Client: The target is the archaeal UPF0235 protein D7I13_05975, and the binder is a nanobody.

Target sequence: MRCYLNLPRKGSAVSVASCLTSTLDGSVLVDVEVSPQSRRSGIKGINTWRSRLSVAVRAEARDGRANQAVLHVFSRLLDIDANRVSIVAGRRSTLKSVRIERMDAEALLQRLEHLLEGLP

Starting nanobody: EVQLVESGGGLVQPGGSLRLSCAASRFTVYEATMYWVRQAPGKGLEWVSEIFAGSTRTKYPDSVKGRFTISRDNAKNTLYLQMNSLRPEDTAVYYCAAVVANEYDGRYSSFDYRGQGTLVTVSS

Folding the sequences together gives this model.
Amino acid sequence: MRCYLNLPRKGSAVSVASCLTSTLDGSVLVDVEVSPQSRRSGIKGINTWRSRLSVAVRAEARDGRANQAVLHVFSRLLDIDANRVSIVAGRRSTLKSVRIERMDAEALLQRLEHLLEGLP
Amino acid sequence: EVQLVESGGGLVQPGGSLRLSCAASRFTVYEATMYWVRQAPGKGLEWVSEIFAGSTRTKYPDSVKGRFTISRDNAKNTLYLQMNSLRPEDTAVYYCAAVVANEYDGRYSSFDYRGQGTLVTVSS
Repeated sequence: MRCYLNLPRKGSAVSVASCLTSTLDGSVLVDVEVSPQSRRSGIKGINTWRSRLSVAVRAEARDGRANQAVLHVFSRLLDIDANRVSIVAGRRSTLKSVRIERMDAEALLQRLEHLLEGLP
Repeated sequence: EVQLVESGGGLVQPGGSLRLSCAASRFTVYEATMYWVRQAPGKGLEWVSEIFAGSTRTKYPDSVKGRFTISRDNAKNTLYLQMNSLRPEDTAVYYCAAVVANEYDGRYSSFDYRGQGTLVTVSS
């Protein structure tokens, strides 16, 4: 039975922090939902029901193209080397988890909150 | 077509435990992001656990964290929910759900699927 699990809910408790997980090795995991083949690339907002950062990429969901585009979104956003960014879950799914090495989770949280406040 | 069949629901006293099962067909549970979601009487859907595609990483909302555990048995292509320290507010119909990638010619798209549910009643 097919259904939609991302039904909108009125929810004020879900924050950007719910999309982030610190790891013991000094990395941060960012849980994302990817929209491939979009007109613009970048962070679009947050899916509060899934607790995932919504990320658009222009690339197709094909042969790792969307994955590379997602890595570039974070590399450019954070002005860090692409080698610090990797896909650790959902390589063949629109629901992915992104690892960012040597990243302070609080600094990343503040950066993402600021970015999301500036969206239209 | 993708099928998800839940089982293991029933009546249990507060503080008790239940283990729910979800038999999946037409896709590999390891390759999908899988969820347990629930619907209490008169309420909307609430997710209660997630296990990530291609990973053992799991995630829970605060309402069940520490009490519920999602897992897979890849050999049986089955998803589980272990529910401990059950409370009356956990009473709901529990659904297994999956985000399944359909691949064609190296491309993929993802679709949501849900089973028909299993009832859990937590009452004295």

What is the site like?

Consultant: It spans strands and loops rich in arginine, including target R50, R52, R62 and R92, alongside acidic D31 and hydrophobic L95. All structures and outcomes here are computed predictions, with nothing measured experimentally. Numbering is sequential along each chain rather than by an antibody scheme, and mutations always refer to the binder.

Client: What does S55→D in CDR2 do?

Consultant: Predicted affinity is higher, and this variant becomes the baseline. Serine only grazes target A89, and aspartate has no steady partner, so direct contacts don't explain the gain. Elsewhere, binder Y35 switches its hydrogen bond from target R50 to R52. Extra negative charge may suit this basic surface.

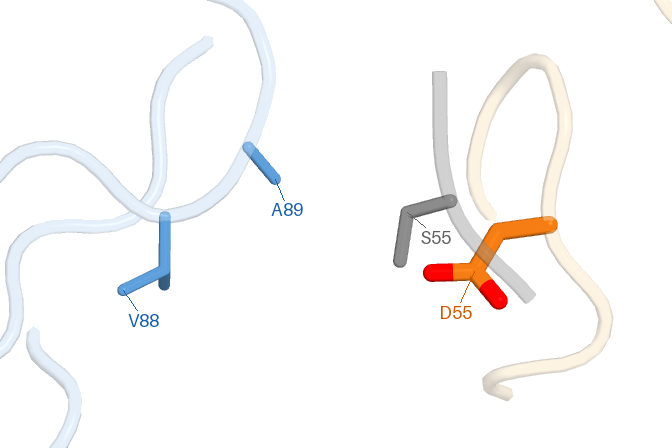
S55→D near target V88 and A89, with the old side chain gray, the new one orange and target residues blue. Here and below, any dashes link polar atoms that lie close in one sampled model; only those that persist from model to model count as bonds in the text.

Client: How about E103→S + S110→R in CDR3?

Consultant: It is predicted to bind far worse. In the baseline, binder E103 brushes target R92, while binder S110 hydrogen-bonds to target T94. The variant has no reliable placement. Removing an acid and adding a bulky cation could both be unfavorable among the target's arginines.

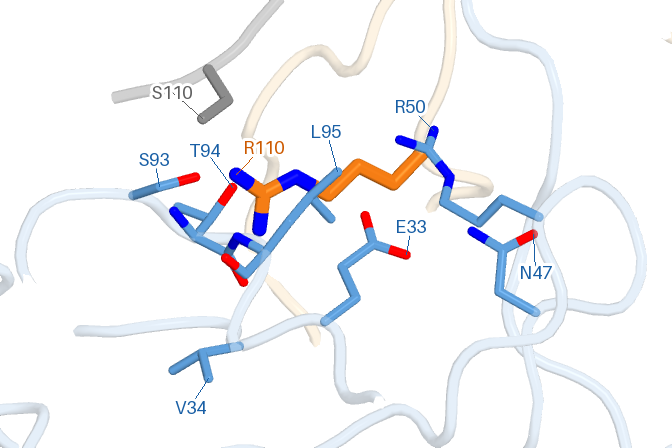
S110→R overlaid on the earlier pose, near target R50, T94 and L95.

Client: And R107→K + F111→S?

Consultant: The modelled interface improves, so both mutations carry forward. Lysine, like arginine, lies against the similarly charged target R62, but adds a salt bridge to target E60. Serine gives up the phenylalanine's contact with target R2, and binder D105 gains a backbone hydrogen bond with target R62. A better fit to that loop may help, though neither mutation is isolated.

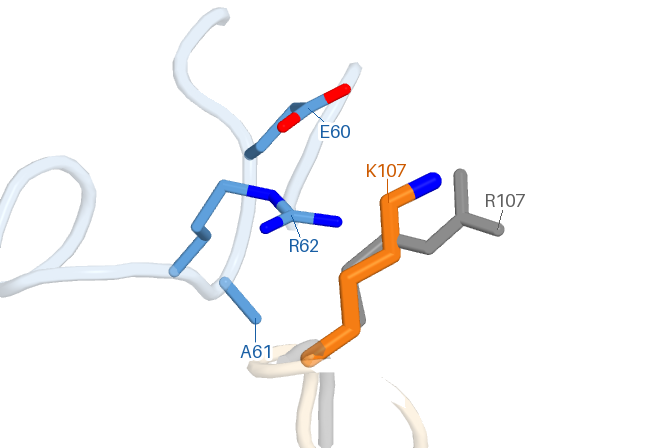
R107→K beside target E60, A61 and R62.

Client: What happens with S110→I + Y113→W?

Consultant: There is a large predicted loss, with no dependable pose. Isoleucine lacks the hydroxyl that lets binder S110 bond to target T94, whereas binder Y113 has no steady contact to lose. That points toward position 110 without clearing the tryptophan.

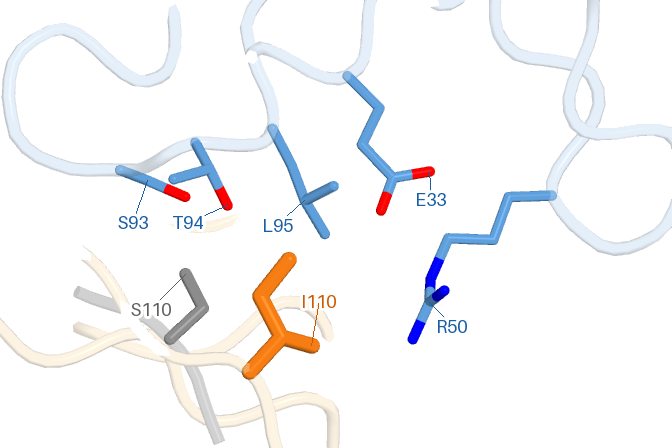
S110→I near target S93, T94 and L95.

Client: What of E31→N + Y108→F + D112→E?

Consultant: Predicted affinity is much lower. Binder position 31 has no steady contact either way. Phenylalanine keeps the backbone hydrogen bond to target A61, but loses tyrosine's bond to target K96 and its packing against T94. Glutamate preserves the salt bridge to target R50, yet the longer acid comes close to target E33. Both the missing hydroxyl and that repulsion may contribute.

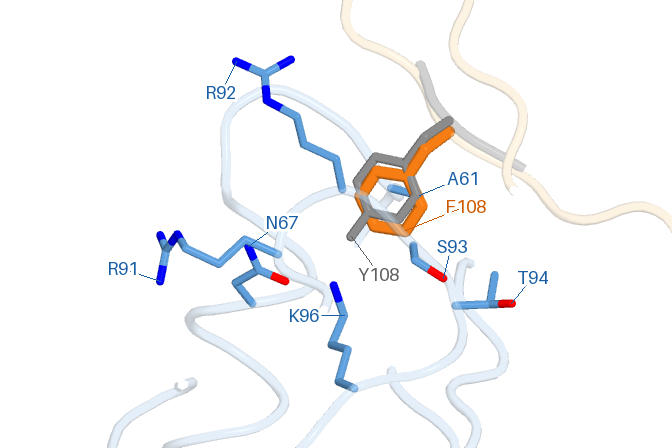
Y108→F among target A61, R92, T94 and K96.

Client: How does F52→N + K107→W + D112→Q fare?

Consultant: The modelled interface deteriorates sharply. Binder F52 normally rests on target D31, while binder K107 and D112 pair with target E60 and R50, respectively. The variant removes that ring and both charges, and its placement is too uncertain to show which matters most.

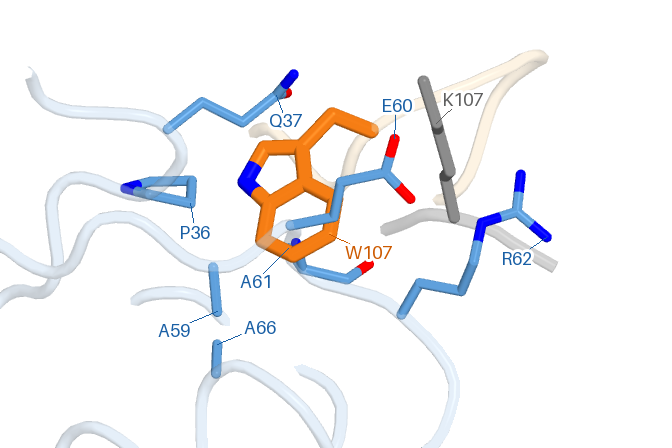
K107→W superimposed on the earlier pose, near target Q37, E60 and R62.

Client: What about T33→D + M34→L + Y104→D?

Consultant: This variant is predicted to bind better, and all three mutations join the baseline. In CDR1, D33 keeps threonine's contact with target L95 and adds a salt bridge to target R52. Binder positions 34 and 104 have no steady partners before or after. Binder A101 also settles against target S93, and binder S110 gains a hydrogen bond to the backbone of target T94. The new charge pair is a plausible cause, but the credit belongs to the set.

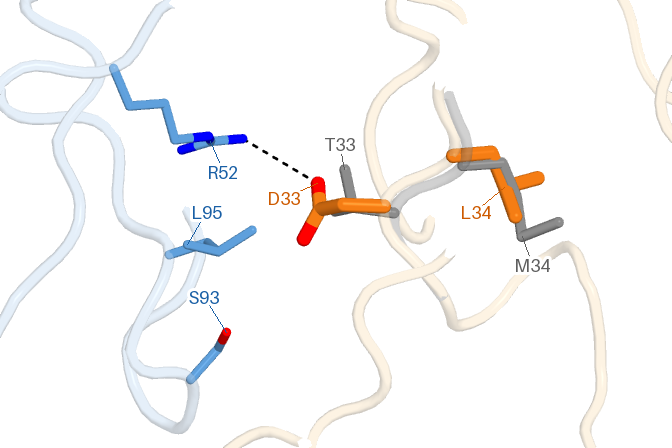
T33→D + M34→L with target R52, S93 and L95.

Client: And Y35→L + G106→F + Y108→F?

Consultant: Predicted binding is far worse, and no trustworthy pose emerges. The binder loses the hydroxyls through which Y35 and Y108 can bond to target R52 and K96. It also gains a large ring where glycine only skims target A61, R62 and D63. Any of these could hurt.

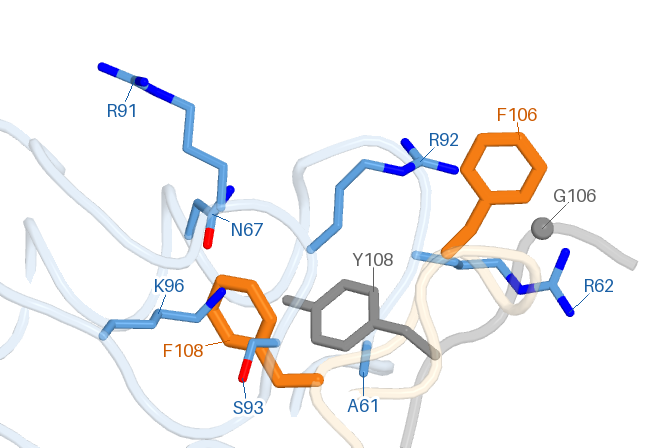
G106→F + Y108→F laid over the earlier pose, near target A61, R62 and K96.

Client: What does Y35→R + G106→A give?

Consultant: A large predicted loss. Arginine bonds to the backbone of target W49 and R50, replacing tyrosine's bond to target R52, while alanine makes no steady contact. The pose shifts, separating binder E50 from its salt-bridge partner, target R52, and framework W47 from target S18 and S51. The new hydrogen bonds apparently fail to compensate.

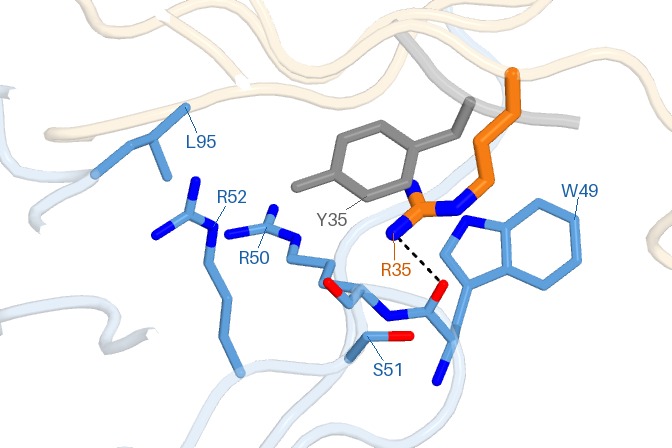
Y35→R beside target W49, R50 and R52.

Client: How about Y35→I + Y108→A + D112→W?

Consultant: Predicted affinity falls steeply. Isoleucine hardly reaches target W49 and R50. Alanine touches target P36, abandoning tyrosine's network with target A61, R92 to T94, and K96. Tryptophan lies against target L5, W49 and R50 but cannot replace aspartate's salt bridge. The pose again moves, and binder E50 parts from target R52.

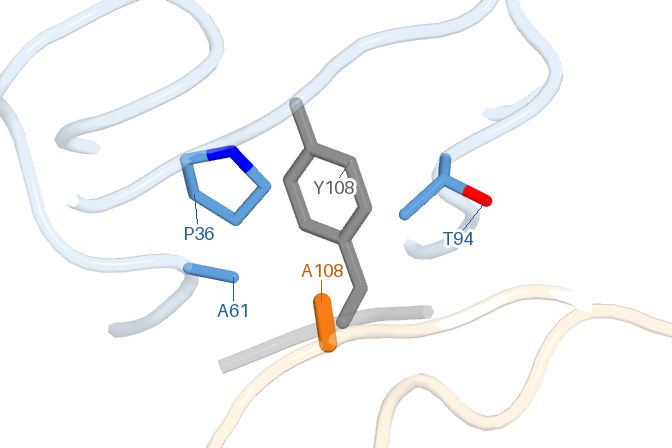
Y108→A near target P36, A61 and T94, with the old binder overlaid on the new pose.

Client: And Y35→W + Y108→F + S110→R?

Consultant: It is expected to bind far worse and cannot be placed with confidence. Binder positions 35 and 108 stay aromatic, but the three mutations remove the hydroxyls serving target R52, K96 and T94. The arginine's bulk and charge may add to the damage.

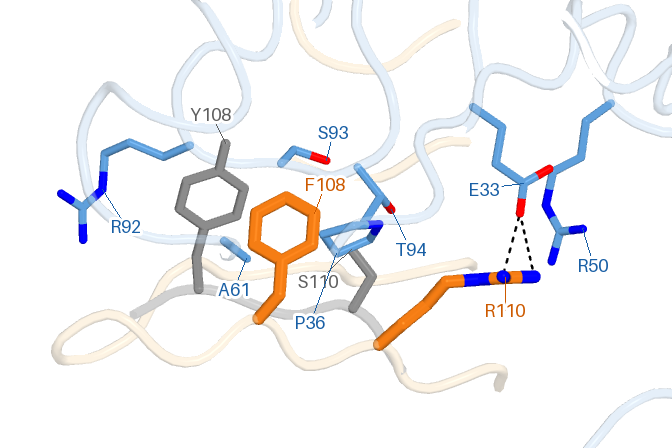
Y108→F + S110→R near target R50, A61, R92 and T94.

Client: What does Y35→A do alone?

Consultant: The modelled interface deteriorates greatly. Alanine touches target W49, losing tyrosine's packing on target R50 and bond to R52. In the shifted pose, binder E50 trades target R52 for R50 and S51, and binder W47 leaves target S18 and S51. This isolates the tyrosine and suggests that it holds its neighbors in register.

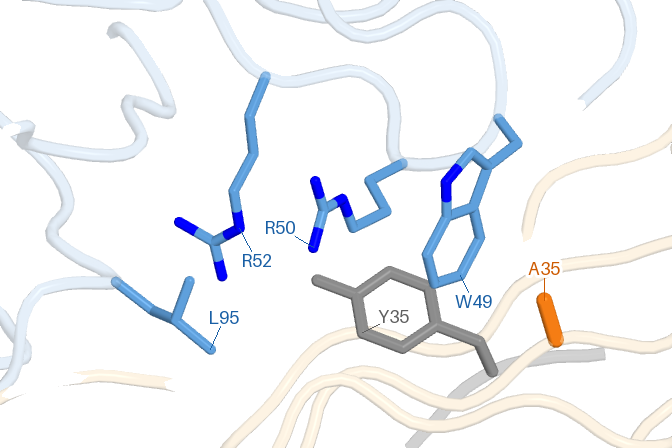
Y35→A with target W49, R50, R52 and L95.

Client: What about Y35→K + F52→I + D105→Q?

Consultant: Predicted affinity is lower. Lysine bonds to the backbone of target W49 instead of to R52, isoleucine only grazes target D31, R52 and S97, and glutamine loses the backbone bond with target R62. The pose shifts and binder E50 loses its salt bridge. New packing, including binder A53 on target L95, may cushion the loss.

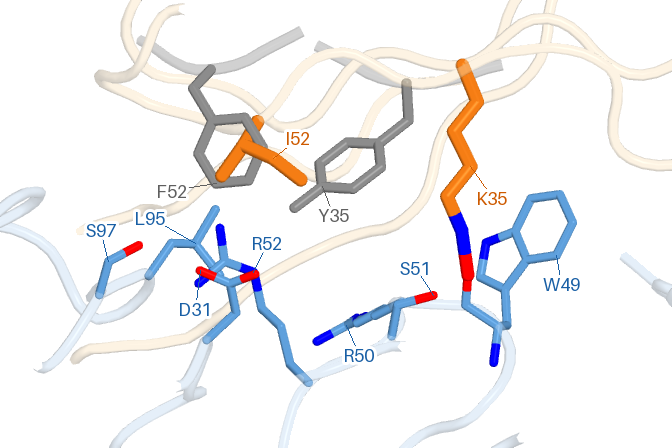
Y35→K + F52→I near target D31, W49 and R52.

Client: How does R57→N + K59→Q + A101→Y turn out?

Consultant: It is predicted to bind much worse, with no reliable pose. Binder R57 and K59 both form salt bridges to target D31. The arginine also bonds to target T21, and the lysine to the backbone of target S18 and S51. Shorter, neutral amides probably cannot sustain this network, though tyrosine might also crowd target S93, where alanine fits.

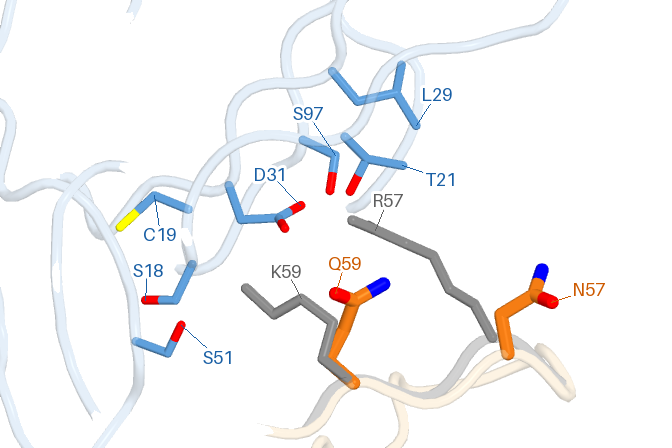
R57→N + K59→Q overlaid on the earlier pose, near target S18, T21, D31 and S51.

Client: And Y108→F by itself?

Consultant: That brings a predicted loss. The backbone bond to target A61 and ring packing on target A61 and R92 to T94 survive, but the hydrogen bond to target K96 becomes a simple packing contact. Since only the hydroxyl is removed, that bond appears to matter.

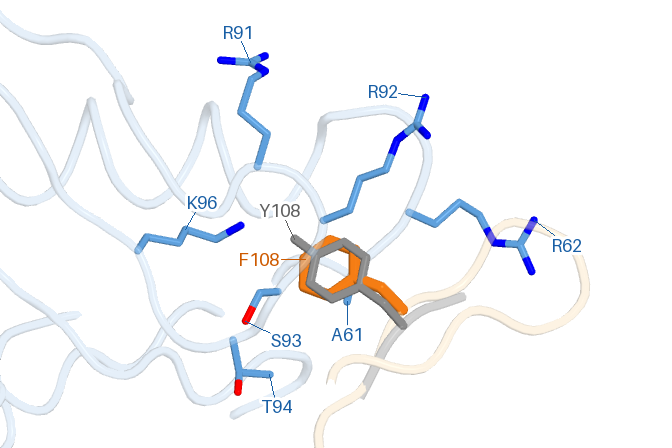
Y108→F beside target A61, R92, S93 and K96.

Client: What happens with S110→L?

Consultant: Predicted affinity is far lower, and the placement becomes uncertain. Serine bonds to both the side chain and backbone of target T94, whereas leucine is larger and lacks a hydroxyl. The isoleucine and arginine variants fit the same inference, although size and hydrogen bonding cannot be separated.

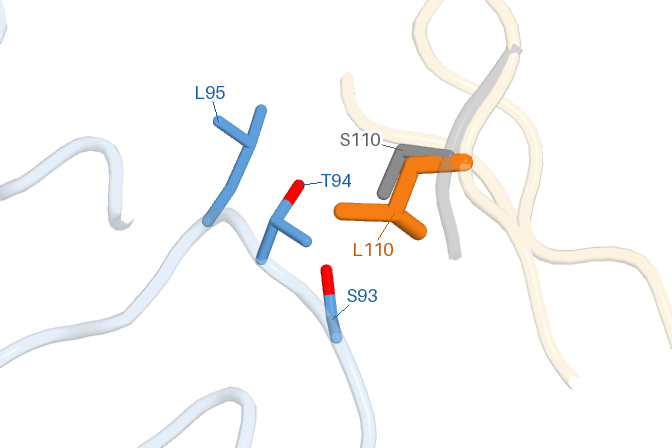
S110→L superimposed on the earlier pose, beside target S93, T94 and L95.

Client: What about F52→H?

Consultant: The modelled interface deteriorates severely. Histidine still rests on target D31 and adds a hydrogen bond to target R52, but binder Y35 loses its own bond to that arginine. Binder W47 and A101 also leave target S18 and S93, respectively. The new polar group may be competing with an existing network.

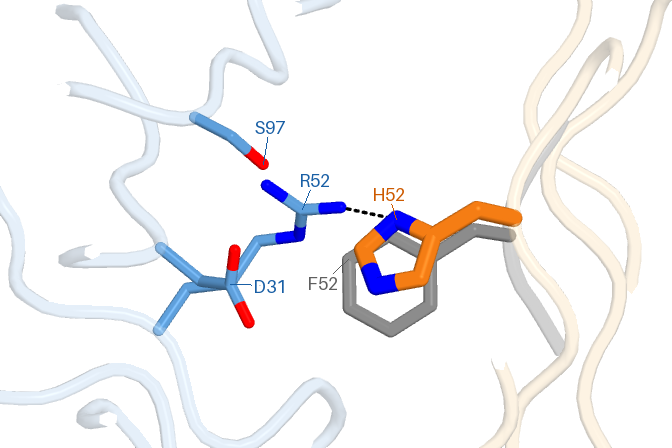
F52→H with target D31, R52 and S97.

Client: Which design comes out best overall?

Consultant: The one carrying T33→D + M34→L + S55→D + Y104→D + R107→K + F111→S. It is predicted to bind far better than the start, with a confidently modelled interface.

Final sequence: EVQLVESGGGLVQPGGSLRLSCAASRFTVYEADLYWVRQAPGKGLEWVSEIFAGDTRTKYPDSVKGRFTISRDNAKNTLYLQMNSLRPEDTAVYYCAAVVANEDDGKYSSSDYRGQGTLVTVSS

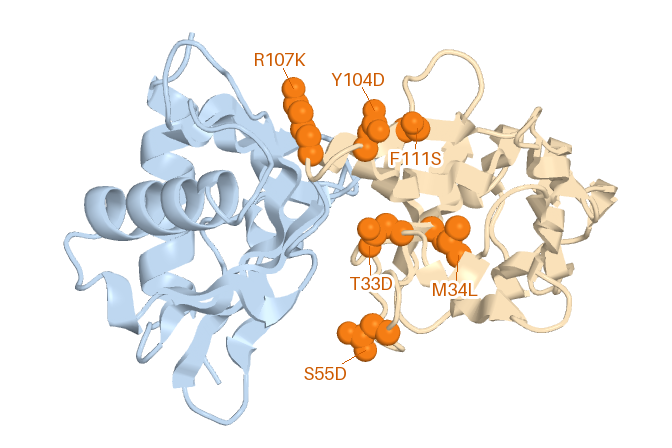
The whole final complex, with the target pale blue, the binder pale orange and side chains that differ from the start as orange spheres.

Client: So what does this target want from a binder?

Consultant: The predictions favor charges matched to each patch. Binder D33 and E50 meet target R52, binder D112 meets target R50, and binder E103 meets target R92. Target D31 instead takes the binder's basic R57 and K59, with its nonpolar F52 ring alongside. Binder K107 has a less settled role, bonding to target Q37 rather than E60 in the final model.

They also favor tyrosines at binder positions 35 and 108, combining packing with hydrogen bonds to target R52 and K96, and a small serine at 110 against target T94. These three and binder F52 have the clearest support, from single mutations, while the charge pairs rest on contacts and combined changes. Binder W47, V99 and A101 supply the surrounding packing.

The predictions argue against replacing either tyrosine, enlarging binder position 110, putting histidine at 52, or neutralizing the salt-bridging residues. Above all, avoid adding a contact at the expense of the network around target R52.